Biochemist: The target is sirohydrochlorin cobaltochelatase from Betaproteobacteria: MKGIVLFGHGARNAEWVEPFHRIRAAILARVPEVPVEMGFLELMRPTFAEAVDGLVARGVTEIVVVPVFMAAGSHVKKDLPLMAAEIMERHPQLEIAIAAAVGESPQVIDAMATYILGAAG

The starting binder is a nanobody, numbered sequentially along its chain: EVQLVESGGGVVQPGRSLRLSCAASGFTFSSFNLHWVRQAPGKGLEWIGNIEIGGNTNYNPSLKSLVTISRDDSTNTLYLQMNSLRAEDTAIYYCARSPVPYGRDPSDFTSWGKGTLVTVSS

The two are predicted to dock like this:
């Protein structure tokens, strides 16, 4: 069974979680059978490890982690792969793959350009 | 069981084009980063390029004008198109999968095919 983790840095201001809720809801509206969780590096719950553990408890065996970042930095390139590897050592049947940061997706870039042009009107 | 099986290798003349295939099974094909790597006789592994989760492709800058990577999720097949082949392109060509989007080091790849030999010879 496949699951998704939306990975974020986390922030002290709780309002920063709201965009993740909106993204999760949009995904579930399209594919309601796929479990989707948020997982944060710090400052917010659930942590990345907690999000993955929750998916595993629901029977998920393959996880795609999608970093909700404008660009890859050290967290996406270094920290996240190390965290994923550690978790997979604890769950031998689990496979975790990490996608590129959403801000680097051509589809996302095109959508942002469309929005920006509309706003600038 | 995760399996990756390369095909399409053989002997080809310099200047010609060749398309390699990698048939995948035992995992969700679209959920992994997929790579092509080659090893010329007596040399180390050379990363050719990848196709990321989501479809973006990245290439070794020295090969970028000569290769194209694509995939067909309906047939679980990864492709490598090679153009203007030269004698130095003689190598065993491998497909591999990776859990990470930015890694180009083959030591980070989790599953490999057995490879297909391409010999460029006049």

Structural biologist: All structures and outcomes here are computed predictions, with no binding measured.

Biochemist: Should P to F at binder position 99 be considered a gain-of-binding mutation?

Structural biologist: Yes, it is predicted to gain binding. This CDR3 residue keeps its backbone hydrogen bond with target I98, and the new ring packs against target P81, M88 and I98. Covering that hydrophobic patch probably explains the gain. The mutant becomes our reference, on which further mutations are made and judged.

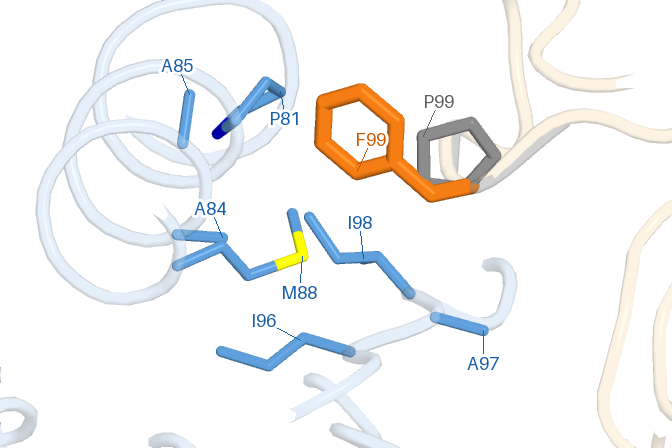
P to F at position 99, with the old side chain gray, the new one orange and target residues, including P81, M88 and I98, blue. Each close-up shows one of several predicted models, with close polar atoms joined by dashes; only those that persist from model to model count as bonds in the text.

Biochemist: Would S to N at position 31 hurt how the binder sticks?

Structural biologist: No, the prediction is no real effect. In CDR1, serine's hydrogen bond to target K2 gives way to asparagine resting against target V64, apparently an even trade. The reference stays.

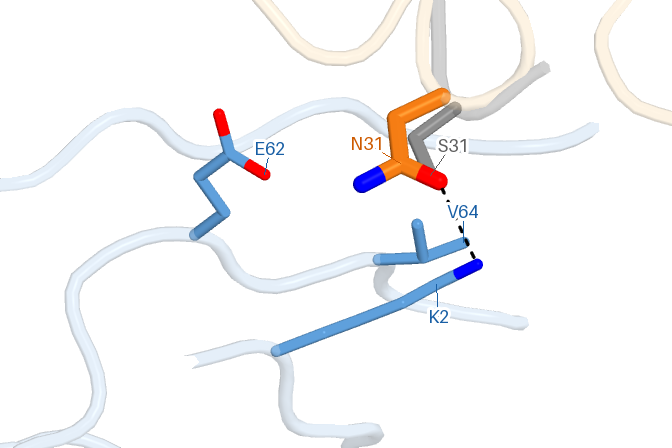
S to N at position 31, beside target K2, E62 and V64.

Biochemist: How does S to N at 31, together with N to P at 33, alter recognition of the target?

Structural biologist: Predicted recognition worsens. Position 31 makes the same trade, neutral by itself, which points to the proline. Binder N33 hydrogen-bonds to the backbone of target I98, whereas proline has no donor and makes no lasting contact.

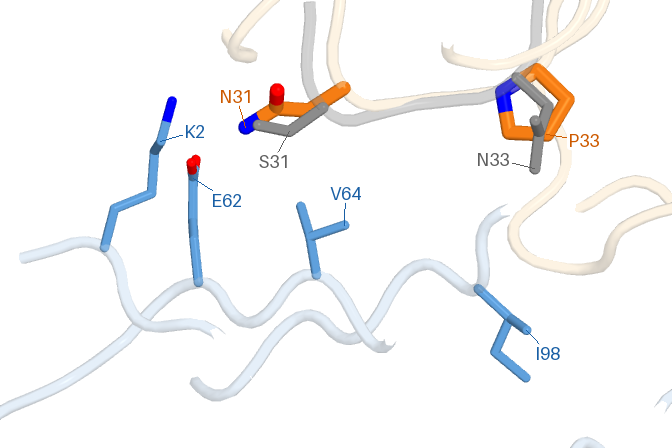
S to N at 31 and N to P at 33, with target K2, E62, V64 and I98.

Biochemist: Is F to V at 29, with S to N at 31, a gain or a loss?

Structural biologist: Seemingly a large gain in predicted binding, and both mutations enter the reference. Binder N31 now hydrogen-bonds to target K2 and E62 while packing against K2 and V64. An amide both accepts and donates hydrogen bonds, which suits a lysine and glutamate pair. Neither residue at 29 steadily touches the target, but since N31 alone is neutral, valine may help by changing how CDR1 sits.

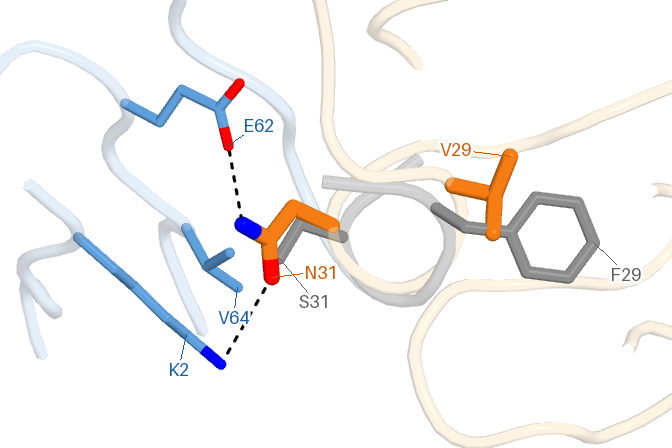
F to V at 29 and S to N at 31, with target K2, E62 and V64.

Biochemist: How do N to M at 33 and P to Y at 101 alter the interaction?

Structural biologist: The modelled interaction is greatly diminished, and the binder cannot be placed reliably. Methionine cannot replace N33's hydrogen bond, and tyrosine may be too large where binder P101 lies against target I98 and A99. Either mutation could be responsible.

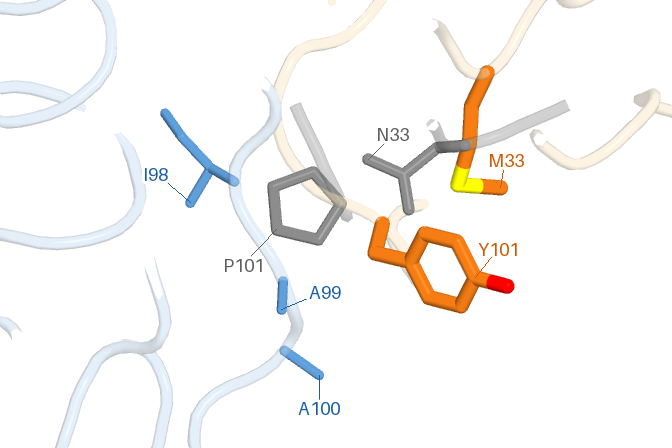
N to M at 33 and P to Y at 101, with target I98, A99 and A100.

Biochemist: Is N to S at position 33 alone favourable or unfavourable?

Structural biologist: Strongly unfavourable in the prediction, which settles on no convincing complex. Serine is polar but shorter than asparagine, so it may fail to reach the backbone of target I98. Polarity alone seems insufficient here.

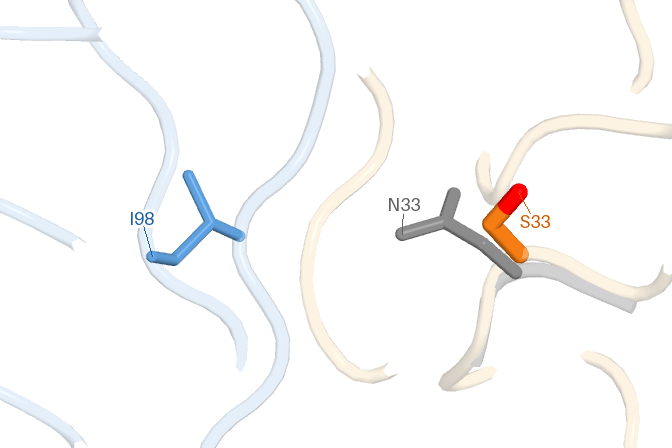
N to S at position 33, beside target I98.

Biochemist: Does N to Y at 31, with R to I at 97, make a gain-of-binding mutant?

Structural biologist: No, predicted binding falls sharply, leaving no dependable pose. Isoleucine cannot form binder R97's salt bridge with target E95, and tyrosine may crowd the spot where N31 meets target K2 and E62. I cannot separate their effects.

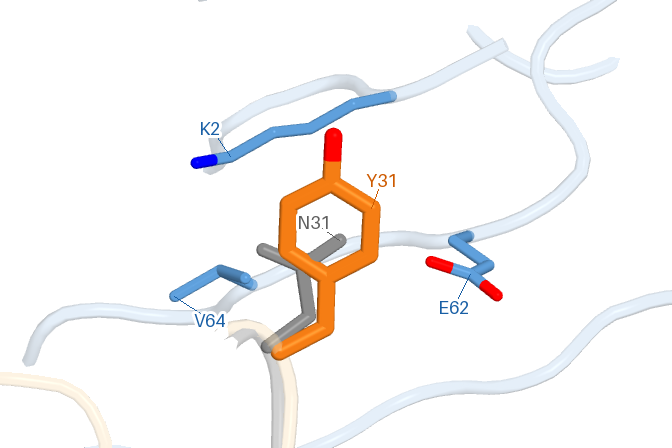
N to Y at position 31, overlaid on the reference pose beside target K2, E62 and V64.

Biochemist: Would changing N back to S at position 31 hurt?

Structural biologist: Yes, it's predicted to hurt. Serine still hydrogen-bonds to target K2 and E62 but lacks the packing against K2 and V64. With binder V29 present, asparagine's extra size therefore appears useful, and the reference keeps it.

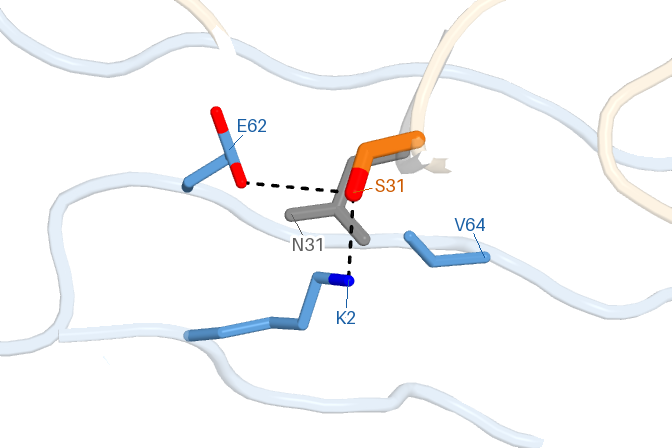
N to S at position 31, with target K2, E62 and V64.

Biochemist: How does T to S at position 110 alter recognition?

Structural biologist: Predicted recognition improves, and S110 joins the reference. This CDR3 residue loses a methyl group, but has no stable contact with the target before or after, so the contacts do not explain the gain.

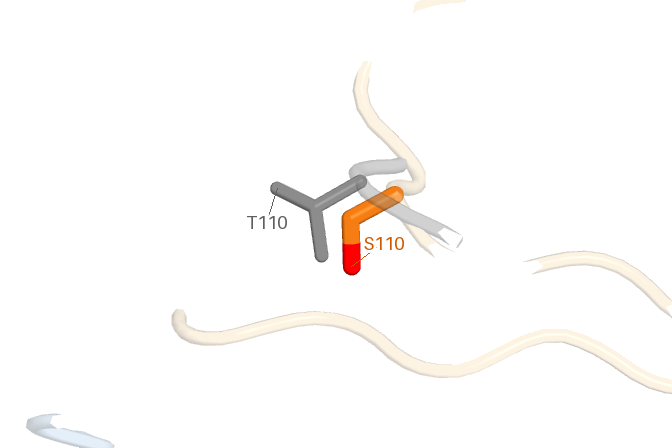
T to S at position 110, with no target residue near enough to draw.

Biochemist: Is G to H at 26, with Y to R at 102, a gain or a loss?

Structural biologist: A heavy predicted loss, with no trustworthy placement. Binder G26 only grazes target E62. Binder Y102, however, packs against target A72, K77, A100 and E104, and hydrogen-bonds to E104 and the A101 backbone. Arginine may be a poor substitute for that ring and hydroxyl, though losing glycine's flexibility could also matter.

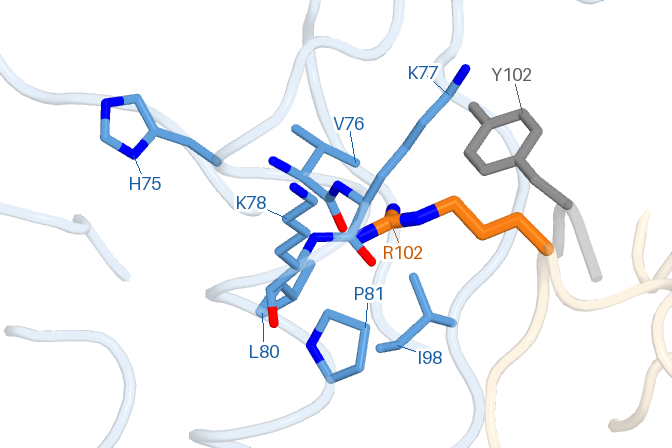
Y to R at position 102, overlaid on the reference pose near target V76, K77 and P81.

Biochemist: What do N to S at 31 and S to G at 107 do to the interaction?

Structural biologist: The computed interaction is much diminished. Position 31 again keeps its hydrogen bonds and loses its packing. Binder F99, which in the current reference leans on target E95, loses that contact too. Neither residue at 107 makes a persistent target contact, though glycine might loosen CDR3.

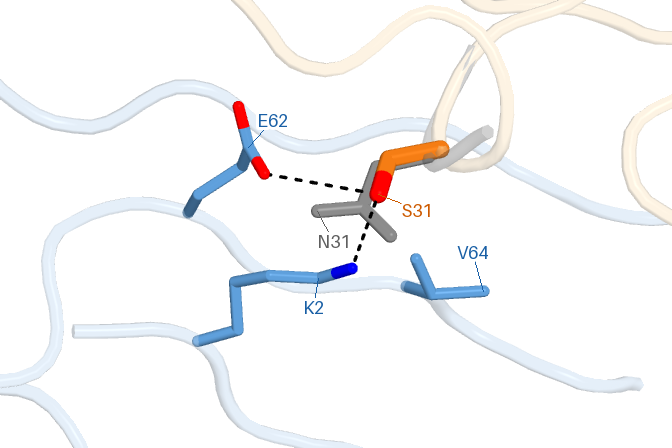
N to S at position 31, near target K2, E62 and V64.

Biochemist: Is N to S at 31 by itself favourable, now that the reference carries S110?

Structural biologist: It is still predicted to be unfavourable. Serine keeps both hydrogen bonds and rests against target E62, and binder I53 picks up target I98, but that apparently fails to replace the packing against target K2 and V64. The loss is smaller than in the previous mutant, suggesting that G107 adds its own cost.

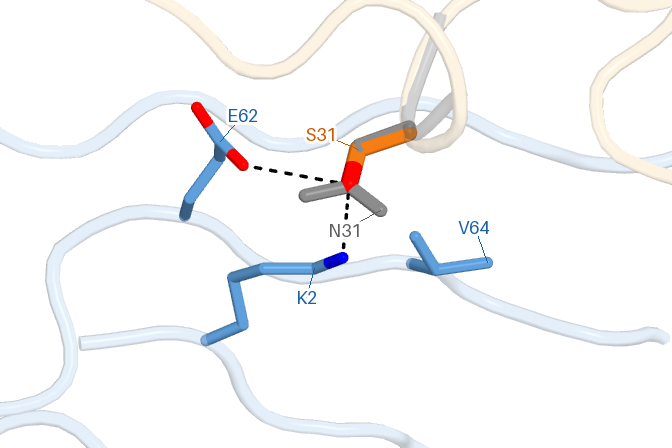
N to S at position 31, alongside target K2, E62 and V64.

Biochemist: Should N to S at 31, with F to P at 99, count as a gain of binding?

Structural biologist: No, it is predicted to lose a great deal. S31 behaves as it just did, while proline keeps the backbone hydrogen bond with target I98 but gives up the contact with target E95. The drop exceeds that from S31 alone, supporting a role for the phenylalanine ring.

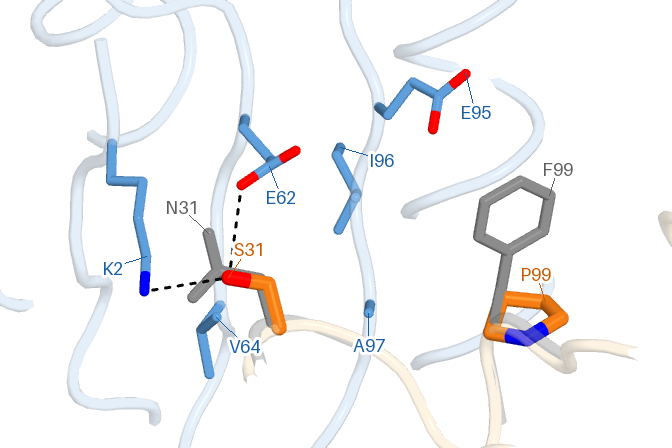
N to S at 31 and F to P at 99, with target K2, E62, V64 and E95.

Biochemist: Would E to T at position 52 hurt how the binder sticks?

Structural biologist: Yes, it's expected to hurt badly. This CDR2 glutamate only brushes target A100, and threonine has no regular contact. Elsewhere, binder Y102 gains target V76, but binder T28 loses both hydrogen bonds to target E62. The damage may thus be indirect, through a shift in how the binder sits.

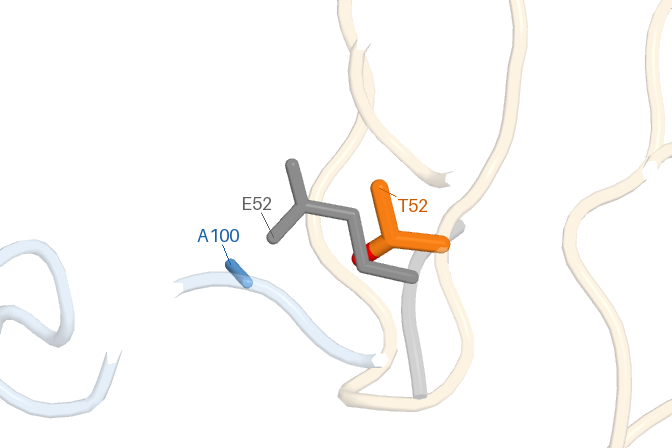
E to T at position 52, near target A100.

Biochemist: How do F to L at 27 and I to F at 53 alter recognition?

Structural biologist: Modelled recognition worsens greatly, and the pose becomes uncertain. Binder I53 fits against target V64, A97 and A99, a surface of small hydrophobic side chains where a ring may be too bulky. Binder F27 only skims target E62 and E95 but might support CDR1, so neither mutation takes sole blame.

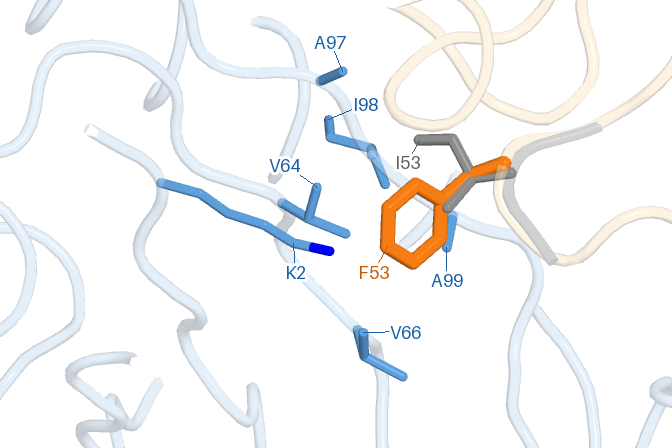
I to F at position 53, overlaid on the reference pose by target V64, A97 and A99.

Biochemist: In your view, is N to R at 33, with F to M at 99, a gain or a loss?

Structural biologist: Seemingly a large loss, with no credible complex predicted. Arginine is probably too long to reproduce N33's bond to the target I98 backbone, and methionine replaces the ring lying against target E95 with a flexible chain. Both could contribute.

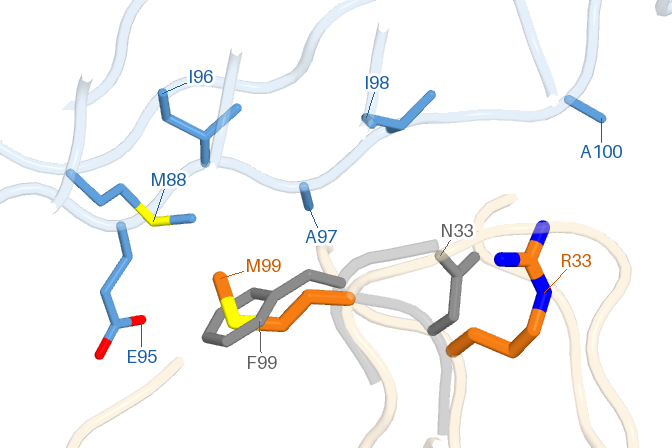
N to R at 33 and F to M at 99, with target M88, E95 and I98.

Biochemist: How does N to D at position 31 alter the interaction?

Structural biologist: The predicted interaction is severely diminished, with no reliable pose. Aspartate matches asparagine's size, but it cannot donate a side-chain hydrogen bond and brings negative charge toward target E62. That likely outweighs any attraction to target K2.

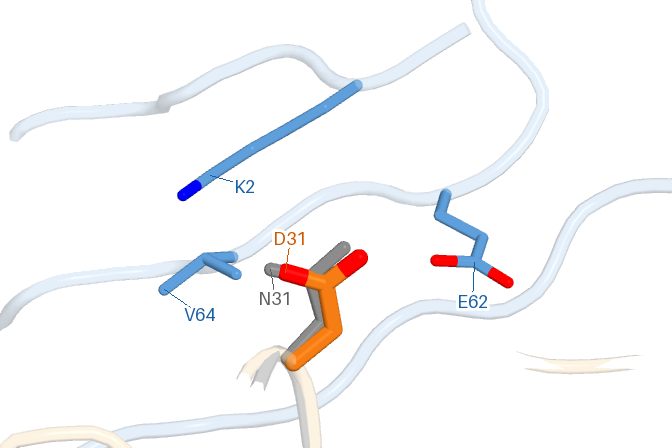
N to D at position 31, overlaid on the reference pose with target K2, E62 and V64.

Biochemist: Is N to M at position 31 favourable or unfavourable?

Structural biologist: Very unfavourable, as modelled. Methionine packs against target K2, E62, I63 and V64 but makes neither of asparagine's hydrogen bonds. Binder T28 gains contact with target K2, while binder F32 loses target E62. Broader packing apparently cannot make up for leaving those charged groups without their partner.

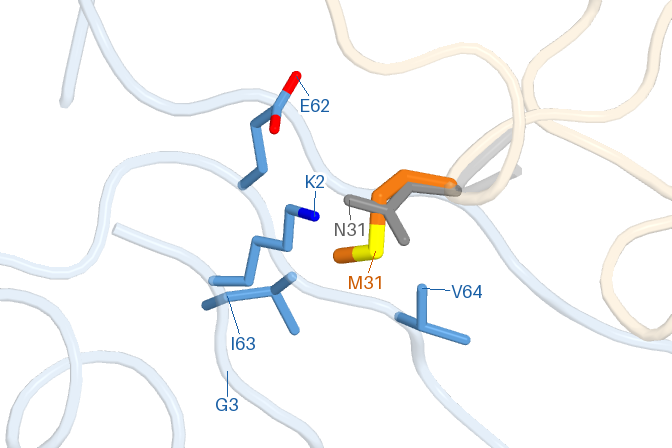
N to M at position 31, with target K2, E62, I63 and V64.

Biochemist: Which design is best overall?

Structural biologist: The reference carrying F to V at 29, S to N at 31, P to F at 99 and T to S at 110. It is predicted to bind far better than the start, with a confidently modelled interface: EVQLVESGGGVVQPGRSLRLSCAASGFTVSNFNLHWVRQAPGKGLEWIGNIEIGGNTNYNPSLKSLVTISRDDSTNTLYLQMNSLRAEDTAIYYCARSFVPYGRDPSDFSSWGKGTLVTVSS

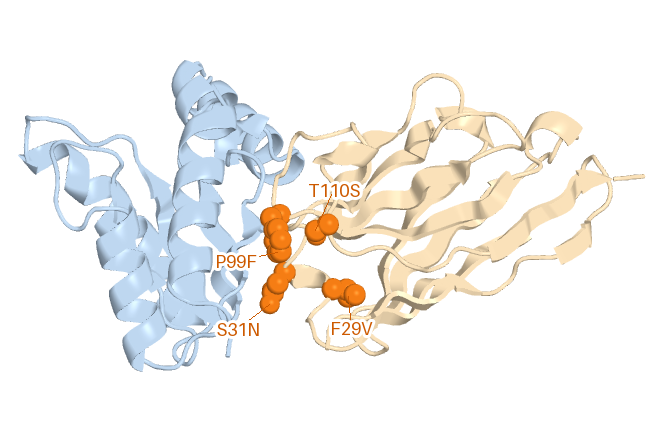
The final complex, with the target pale blue, the binder pale orange and the mutated side chains as orange spheres.

Biochemist: What does this target want from a binder?

Structural biologist: The predictions favour polar partners for its charged strand residues: binder T28 for target E62, a neutral amide at 31 for target K2 and E62, and binder R97 for target E95. The backbone of target I98 takes hydrogen bonds from binder N33 and the main chain at 99. Around these bonds they favour close packing, from the binder's aromatic F32 and F99 and its compact I53, V100 and P101, with Y102 supplying both a ring and hydrogen bonds. They also favour keeping binder V29, E52, S107 and S110, despite little or no direct contact.

They argue against replacing N33, returning to proline at 99, or putting a smaller, acidic or hydrophobic residue at 31. Bulkier residues at 53 and 101, and the loss of R97 or Y102, also look risky, although each appears only alongside another mutation.